# Reading a Binder Interface: A TonB C-Terminal Domain

How does a small protein grip a surface where acids and lysines lie among aromatic and aliphatic side chains? Covering the oily groups can pay, but covering a charged or polar group costs it water, and the binder must offer something in return.

Our target is a TonB C-terminal domain-containing protein from Aquimarina, possibly just one domain of it.

Target sequence: MQKTFLFTIVCVIINFTGNSQVHEEQEILLIKPTKKEQVYNNDMVDEKAIFKGGDSKLFKFYKNNSKFKIKDFEIPNKSTYFKLYIDCDGNVYSHKIIKSISVNHDKEVEKLVSLMPKWKPAKNNNKLVKVVLIDYITFQ

Starting minibinder, 77 residues: SREEEREILESLLESIRRAKKRGENSRRSIEKLAILIAYELGAEDAAEALGVTEEGVPKITLDDLEEHMIRSLEEVA

The predicted pose of the binder on its target:
């Protein structure tokens, strides 16, 4: 939805400055979209990127590899929140802390991300795509 | 802005609807969506509105999350 919606809005804006039409082939030919790498929301693609074995295996991965003990259930206001960026090959190529509890927990997330194996990559419209997702960990 | 807020709410609503179509109604899946909503909308107020408490996530469903987003979109309109 967001990709199609944003693309339509951009085309309309551009054509208002130079054209009276934004319908089909004529206006598209005047405004050649450049190829750009899109990072999709993992919740909005046809096939999500998945840690192999699913969320239960991902949680086990966190617990087995963390130097801090991890709670078995999550407490939203005490969790470290982070984004994971997963490429077309299933590599987790970047992360971003979006809510921090402590610097030590943030460093532990960085370590855990660096240890991740390849994920199953996401697909959208039968093409491998880059995605971003949010995950969280409650450290004890 | 009001337009940016509407776009965020529409994106969250679409994420919920896709989760429903995929049958992703496990407790952890619903918790991740509730956390995303709380993060985008201001953590403690959204968490309380969705019934996420220190006692854990109650019987919140994907339908409950969807209804909340629809009501929030109506308030922005």
């Amino acid at each position: 939805m967001q990709k199609t919606f944003l693309f339509t809005i951009v085309c309309v804006i551009i054509n208002f400055t130079g054209n009276s039409q934004v319908h089909e082939e004529q206006e598209i030919l005047l405004i050649k979209p450049t190829k750009k790498e899109q990072v999709y929301n993992n919740d909005m693609v046809d096939e999500k990127a998945i840690f192999k074995g699913g969320d239960s295996k991902l949680f086990k991965f966190y617990k087995n590899n963390s130097k801090f003990k991890i709670k078995d259930f999550e407490i939203p206001n005490k969790s470290t929140y982070f984004k994971l960026y997963i490429d077309c090959d299933g590599n987790v190529y970047s992360h971003k802390i979006i809510k921090s509890i402590s610097v030590n927990h943030d460093k532990e997330v960085e370590k855990l991300v660096s240890l991740m194996p390849k994920w199953k990559p996401a697909k959208n419209n039968n093409k491998l795509v880059k995605v971003v997702l949010i995950d969280y960990i409650t450290f004890q | 802005s009001r337009e940016e807020e509407r776009e965020i709410l529409e994106s969250l609503l679409e994420s919920i609807r896709r989760a429903k179509k995929r049958g992703e109604n496990s407790r952890r899946s619903i918790e991740k969506l509730a956390i995303l909503i709380a993060y985008e909308l201001g953590a403690e107020d959204a968490a309380e509105a969705l019934g996420v408490t220190e006692e854990g996530v109650p019987k919140i469903t994907l339908d409950d999350l969807e209804e909340h987003m629809i009501r929030s979109l109506e308030e922005v309109a």

Every structure and binding effect here, however believable, is computed rather than measured. Each variant carries swaps in the binder and is compared with the best design so far, the current lead. We begin with the starting design, which the modelling cannot place reliably on the target.

## 1. K32W

Q: Binder K32, in helix 2, has no contacts we can trust. How would you characterise the effect of K32W on binding?

A: Unfavourable: predicted binding suffers. The variant also lacks a reliable placement, so contacts cannot tell us why.

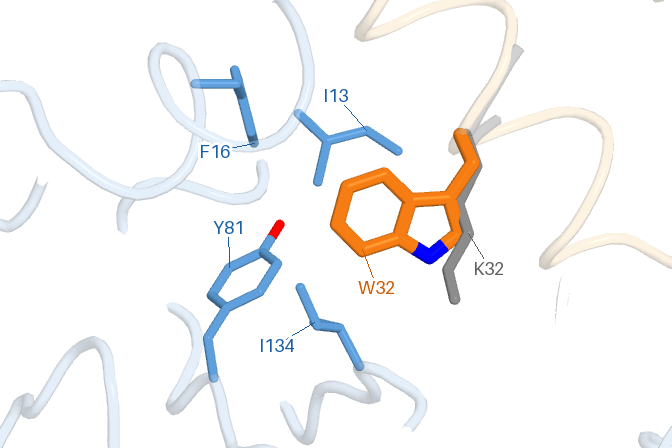
K32W near target Y81 and I134, with the old binder overlaid on the new pose; in close-ups the old side chain is gray, the new one orange and target residues blue. Each close-up shows one of several predicted models, with close polar atoms joined by dashes; the text counts only contacts that most of the models share.

## 2. K32N

Q: With K32N, a short neutral amide at that same position, would the binder hold on more firmly?

A: No, less firmly, by prediction. The pose stays uncertain. Both swaps remove a positive charge, a possible common cause.

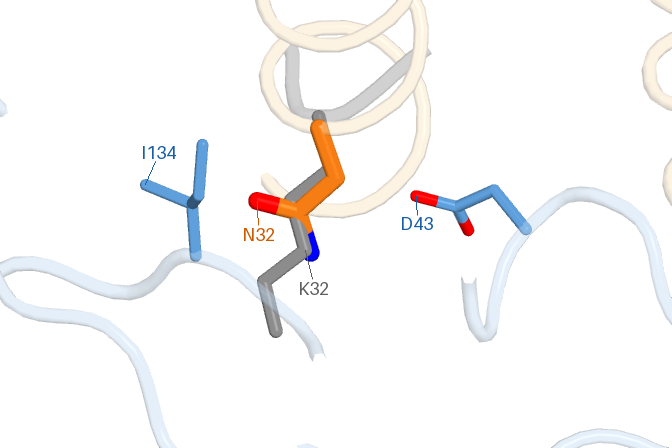
K32N near target D43 and I134.

## 3. S15H, K32L, I35Y

Q: S15H lies in helix 1, K32L and I35Y in helix 2, all without known partners. Should they go into an affinity-maturation round?

A: No; they are predicted to undermine binding. With no dependable pose, we cannot divide the blame.

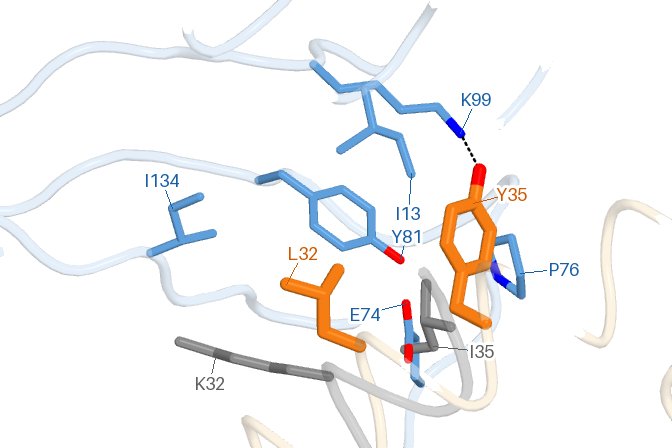
I35Y and K32L near target P76, Y81 and I134.

## 4. R28I

Q: R28I replaces a helix 2 arginine, its contacts unknown, with a branched hydrocarbon. Is binding stronger or weaker?

A: Weaker, in the model. No convincing pose emerges to explain it, and the starting design remains the current lead.

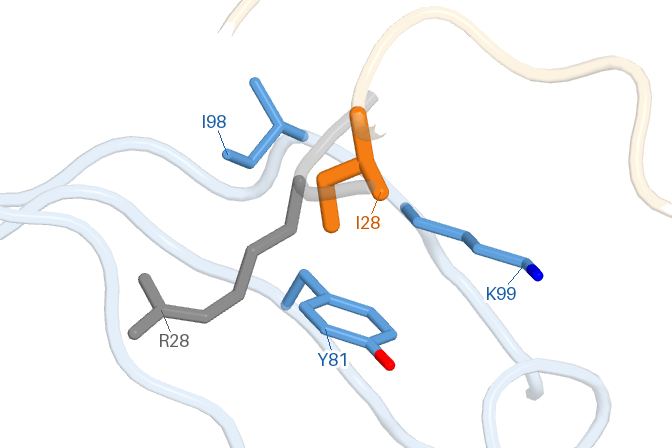
R28I near target Y81, I98 and K99.

## 5. E7R, E31N, E40Q

Q: Three binder glutamates without established partners change: E7R in helix 1, E31N and E40Q in helix 2. What affinity change do you expect?

A: A large predicted increase, and this becomes the current lead. A credible pose appears. Binder N31 hydrogen-bonds to the target's E74 backbone and Y136, and rests against its P76 and Y136. Binder R7 and Q40 find no lasting partner.

N31 is the tempting explanation, since an amide can donate a hydrogen bond where a carboxylate cannot. But shedding three negative charges may also ease the approach to the target's acids, and no variant separates the swaps.

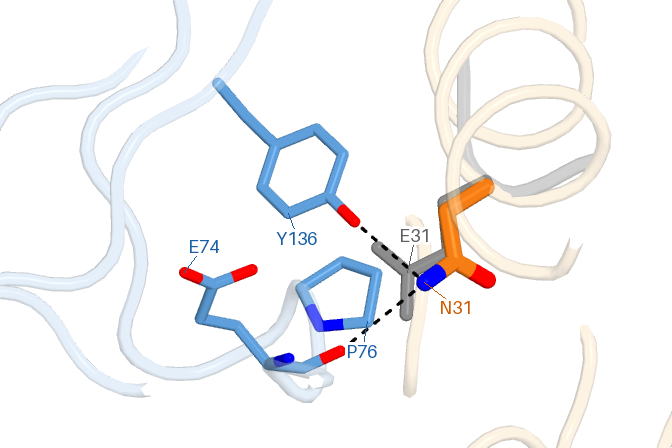
E31N near target E74, P76 and Y136.

## 6. S11A

Q: Binder S11, in helix 1, only grazes target M44. Which binds more tightly, the S11A variant or the current lead?

A: The current lead, by a wide predicted margin. The alanine brushes target L30 and M44, but the pose moves, and binder N31 and I35 both lose target P76. That loss may matter, though the local contacts do not explain why removing one hydroxyl causes it.

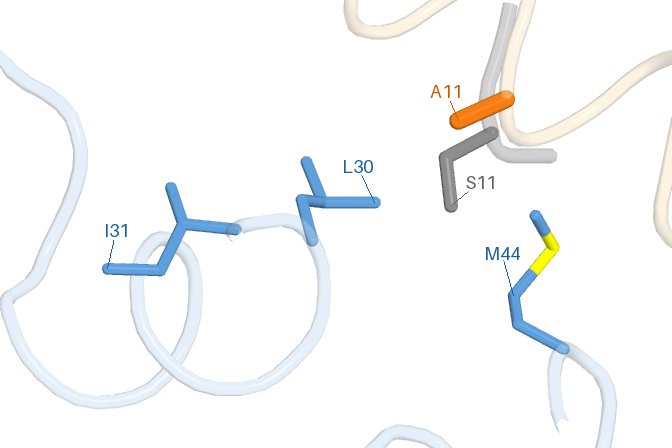
S11A near target L30, I31 and M44.

## 7. E4D, E14Q, A43S

Q: In helix 1, binder E14 rests on target M44, while E4 has no regular partner; nor does binder A43, in a loop. What do E4D, E14Q and A43S do to binding?

A: Predicted binding suffers badly, and the pose becomes unreliable. Only E14Q alters an established contact, but any of these mild-looking swaps could be responsible.

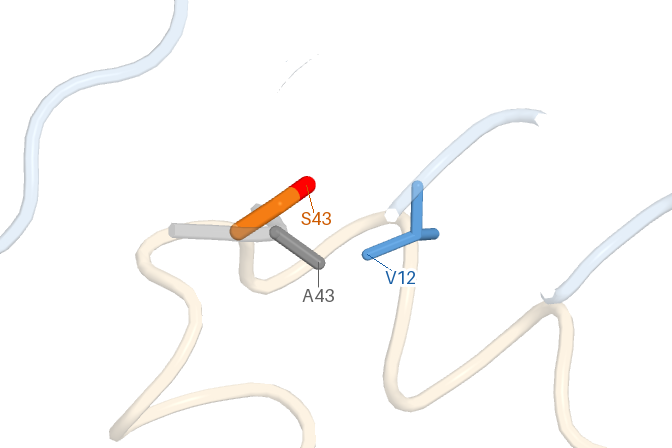
A43S near target V12, with the variant overlaid on the earlier pose.

## 8. K32R

Q: Binder K32 now forms salt bridges with target D55 and D135 and leans on target Y136. Would K32R hold on more firmly?

A: Yes, more firmly in the prediction, and it becomes the current lead. Arginine keeps all three partners. Its broad, flat guanidinium probably suits a pair of carboxylates beside an aromatic ring better than lysine's single amino group.

The pose also adjusts. Binder V57 gains target P76, while binder R28 gives up target D55 and F59, and binder D45 loses its salt bridge to target K99.

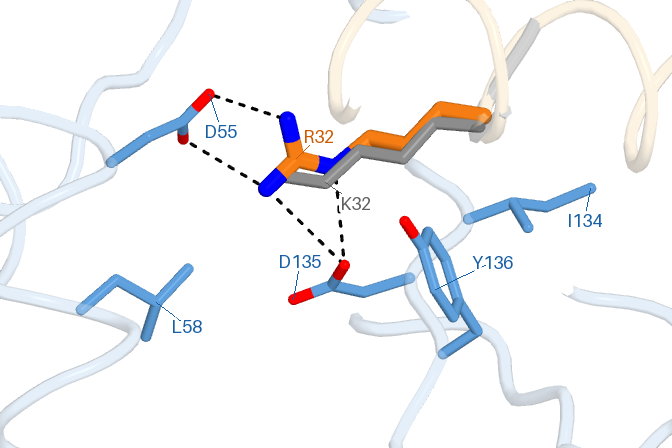
K32R near target D55, D135 and Y136.

## 9. S11A, S15V, H68Q

Q: Binder S11 grazes target M44, binder S15 skims target N41, D43 and M44, and binder H68, in helix 5, has no stable contact. Should S11A, S15V and H68Q go forward?

A: No; together they appear to weaken modelled binding. Each gains packing: A11 on target L30, V15 on target D43 and M44, Q68 on target I9. Yet the binder shifts, its D45 and E54 leaving target N77 and its V57 leaving target P76. The new contacts apparently fail to repay the old.

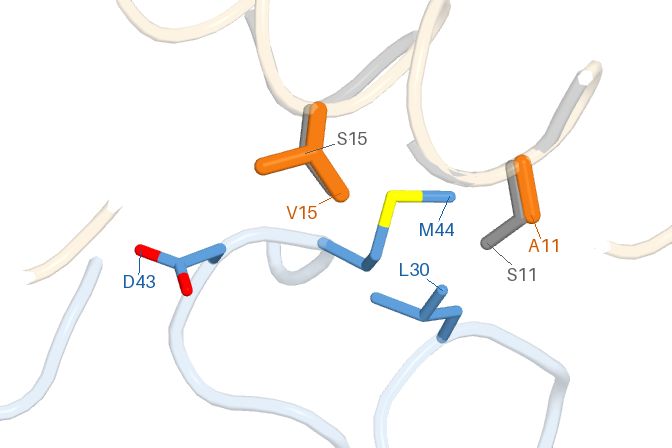
S15V and S11A near target L30, D43 and M44.

## 10. A46P

Q: Binder A46, in helix 3, lightly touches target P76, N77 and Y81. Pick the word for A46P: stronger or weaker?

A: Weaker, and greatly so by prediction. The proline packs against target Y81, but the pose changes and helix 2 pays: N31 loses target P76, R32 its packing on target Y136, and I35 target I134. Proline's ring and missing backbone NH may distort helix 3, or simply crowd the site.

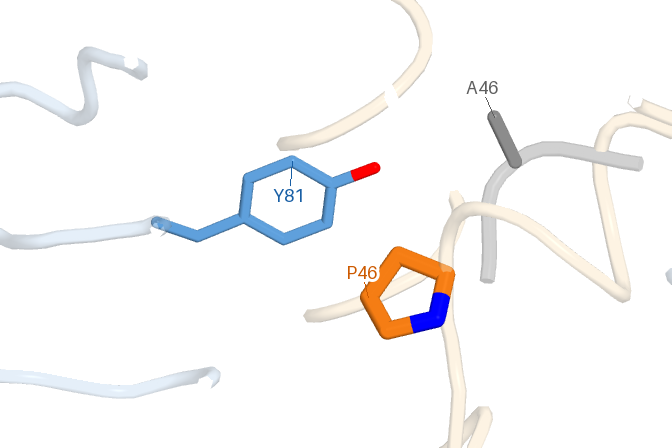
A46P near target Y81.

## 11. E54A

Q: Binder E54, in helix 4, lies against target N77 and forms a salt bridge with target K78. What is the expected affinity change for E54A?

A: None to speak of in the model, so the current lead stays. The alanine just reaches target I75 and N77, and binder R32 adds contact with target I134. The lost salt bridge seems dispensable, perhaps because water serves those charges nearly as well.

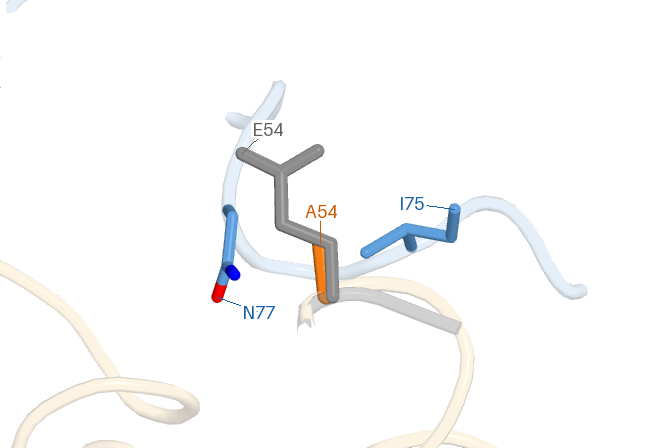
E54A near target I75 and N77.

## 12. R18I, I35W, E54D

Q: Binder R18, in helix 1, packs against target M44 and hydrogen-bonds to its backbone. Binder I35 nestles among target P76, Y81, I134 and Y136, and binder E54 meets target N77 and K78. Which binds more tightly, the R18I, I35W, E54D variant or the current lead?

A: The current lead is predicted to bind far more tightly. I18 keeps the packing but loses the hydrogen bond. W35 retains only target Y81, reaching instead to target E74 and K99, and D54 hydrogen-bonds to target N77. In the altered pose, binder Y39 loses target K83 and binder N31 loses target P76. Tryptophan may be too bulky here, though it is not tested alone.

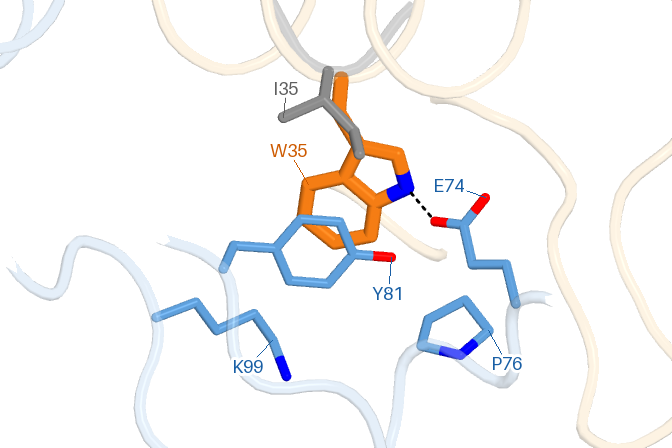
I35W near target E74, P76, Y81 and K99.

## 13. R28H, L33A, E54R

Q: Binder R28 pairs with target E74 and D135, lies on target Y136 and hydrogen-bonds to its backbone. Binder L33, also in helix 2, grazes target D43, and binder E54 pairs with target K78. Characterise the effect of R28H, L33A and E54R.

A: Strongly unfavourable for predicted binding, with no trustworthy pose left. Histidine lacks arginine's reach and dependable charge. However, L33A might loosen the binder's fold, and R54 might repel target K78.

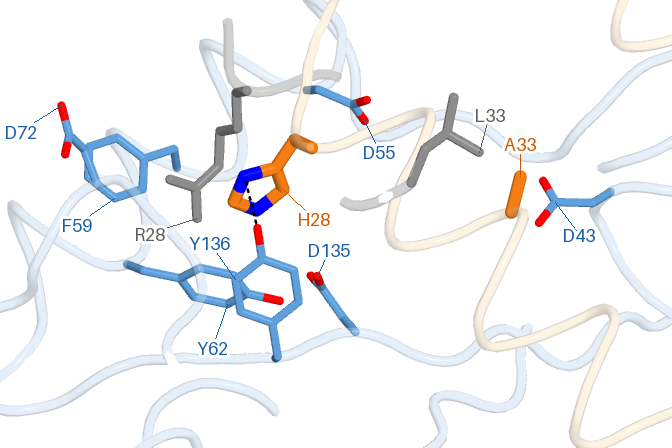
R28H and L33A near target D43, D135 and Y136.

## 14. E24Q, R32H, D45T

Q: In the binder's loops, E24 pairs with target K48 and D45 rests on target N77, while binder R32 bridges target D55 and D135. Would E24Q, R32H and D45T give a firmer hold?

A: No, a much looser one is predicted, and the placement becomes uncertain. Losing R32's salt bridges is a plausible cause, but both loop swaps remain suspects.

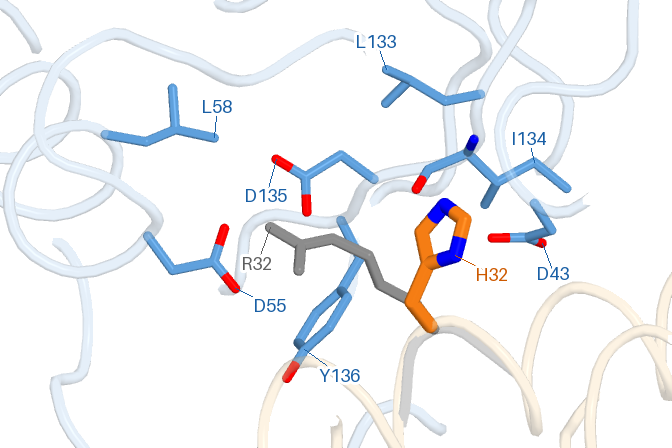
R32H near target D55, D135 and Y136, with the variant overlaid on the earlier pose.

## 15. S11A

Q: Binder S11 still just brushes target M44, but the current lead now carries R32. Should S11A alone go into affinity maturation?

A: Optional; computed binding seems unaffected, and we keep serine. Alanine makes the same faint contact, and binder R27 picks up target E74. This swap was costly alongside K32, so perhaps R32 steadies the pose, or the earlier prediction was fragile.

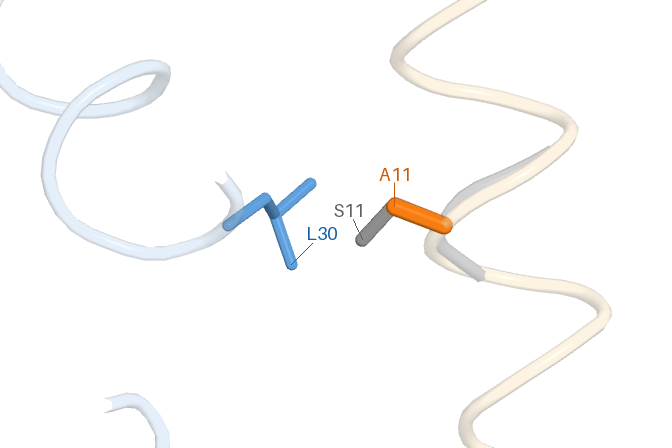
S11A near target L30.

## 16. A46Q

Q: Return to binder A46, at the edge of target P76, N77 and Y81. Is A46Q stronger or weaker?

A: Much weaker, as modelled. Glutamine only grazes target V12. The binder repositions, making some new contacts but pulling its D45 and E54 off target N77 and its V57 off target P76. Proline and glutamine are very different, yet both exceed alanine in size, which suggests limited room.

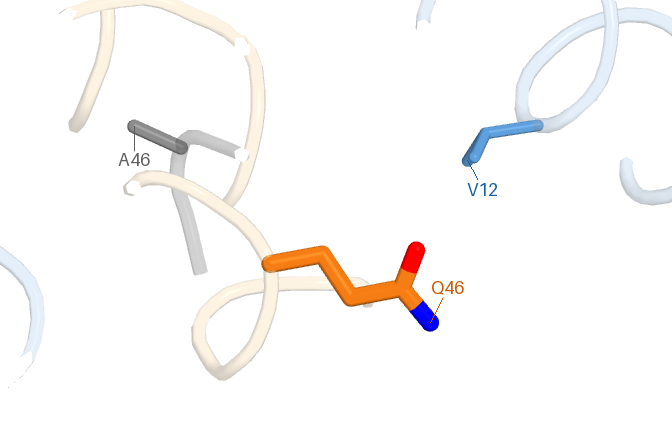
A46Q near target V12.

## 17. R32V

Q: Binder R32 joins target D55 and D135 while lying against target Y136. What affinity change do you expect from R32V?

A: A large predicted decrease. Valine still touches target Y136, but both salt bridges vanish. The pose slips, taking binder N31 and I35 off target P76 and binder R22 off the target's V45 backbone. This single swap suggests that packing cannot replace a long, positive side chain here.

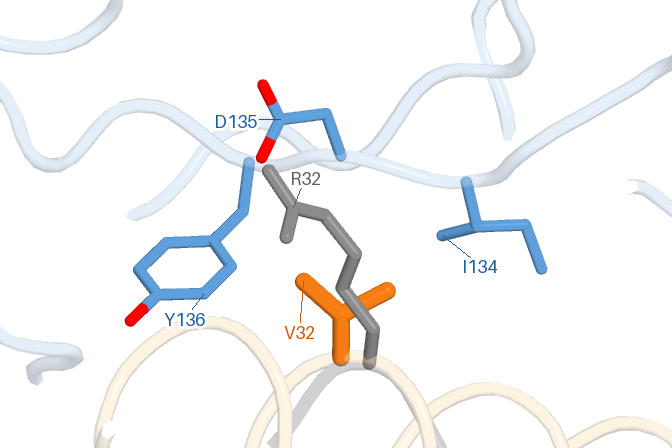
R32V near target I134, D135 and Y136.

## 18. S11A, E54A, H68Q

Q: Binder S11 skims target M44, binder E54 engages target N77 and K78, and binder H68 has no consistent partner. Which binds more tightly, the S11A, E54A, H68Q variant or the current lead?

A: The current lead does, by prediction. A11 meets target L29, A54 loses contact, and Q68 settles on target L6, I9 and V10. The pose shifts, breaking binder Y39's hydrogen bond to target K83. The first two swaps were each neutral on this lead, which points to H68Q or to the combination.

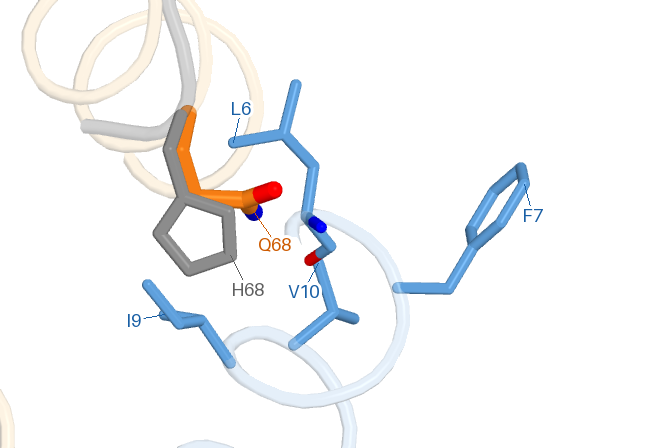
H68Q near target L6, I9 and V10.

## 19. R28M, L36P, E44Q

Q: Binder R28 engages target E74, D135 and Y136. Binder L36, in helix 2, covers target I134, and binder E44, in a loop, grazes target K99. How do R28M, L36P and E44Q affect binding?

A: Predicted binding suffers severely, and no reliable pose survives. Methionine cannot form salt bridges, and proline probably disrupts the main contact helix, but their effects cannot be separated.

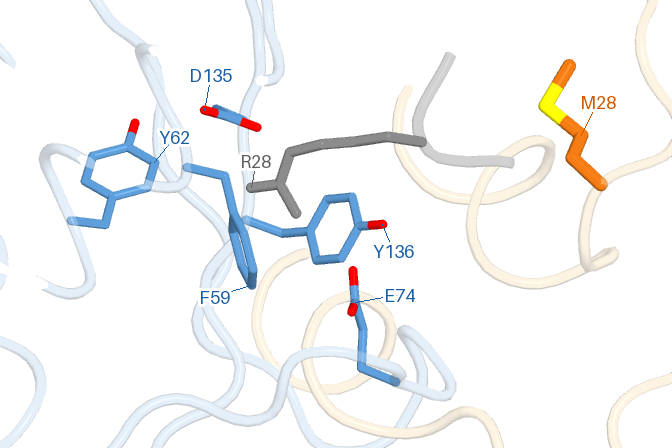
R28M near target E74, D135 and Y136, with the variant overlaid on the earlier pose.

## What this target wants from a binder

The best design is variant 8, carrying E7R, E31N, E40Q and K32R. It is predicted to bind far better than the start, with a confidently modelled interface.

Final sequence: SREEERRILESLLESIRRAKKRGENSRRSINRLAILIAYQLGAEDAAEALGVTEEGVPKITLDDLEEHMIRSLEEVA

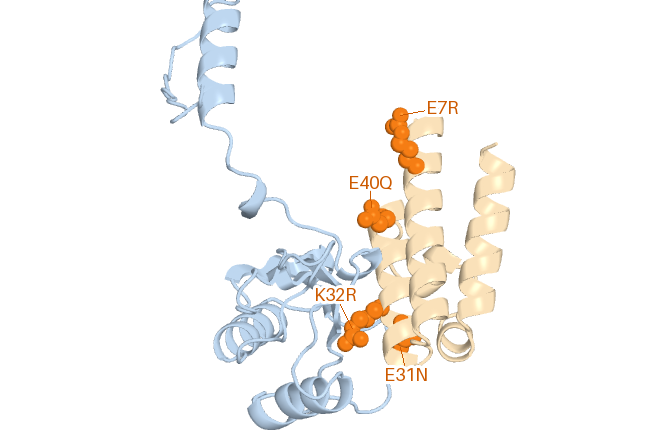
The final complex, with the target pale blue, the binder pale orange and side chains that differ from the start as orange spheres.

The predictions favor an interface centred on binder helix 2. Position 32 has the clearest preference: a long positive side chain, arginine over lysine, for target D55 and D135. Support for its neighbours comes mostly from contacts and combined swaps. Arginine at 28 serves target E74 and D135, and a neutral amide at 31 hydrogen-bonds to target Y136 and the E74 backbone. Aliphatic I35 and L36 cover the patch around target I134, while binder Y39 offers packing and a hydrogen bond to target K83.

On one flank, binder E14, R18, R22 and E24 hold the target's D43 to K48 stretch through packing, arginine-to-backbone hydrogen bonds and a salt bridge. On the other, binder D45, A47, V57 and P58 meet the target's F73 to N77 loop, with small A46 alongside. Binder positions 11 and 54 each tolerate alanine in this design.

The predictions argue against removing the positive charge at 28 or 32, enlarging 46 and, less certainly, putting a bulky ring at 35 or a proline in helix 2. They also discourage trading established contacts, especially around target P76, for packing on the target's N-terminal stretch.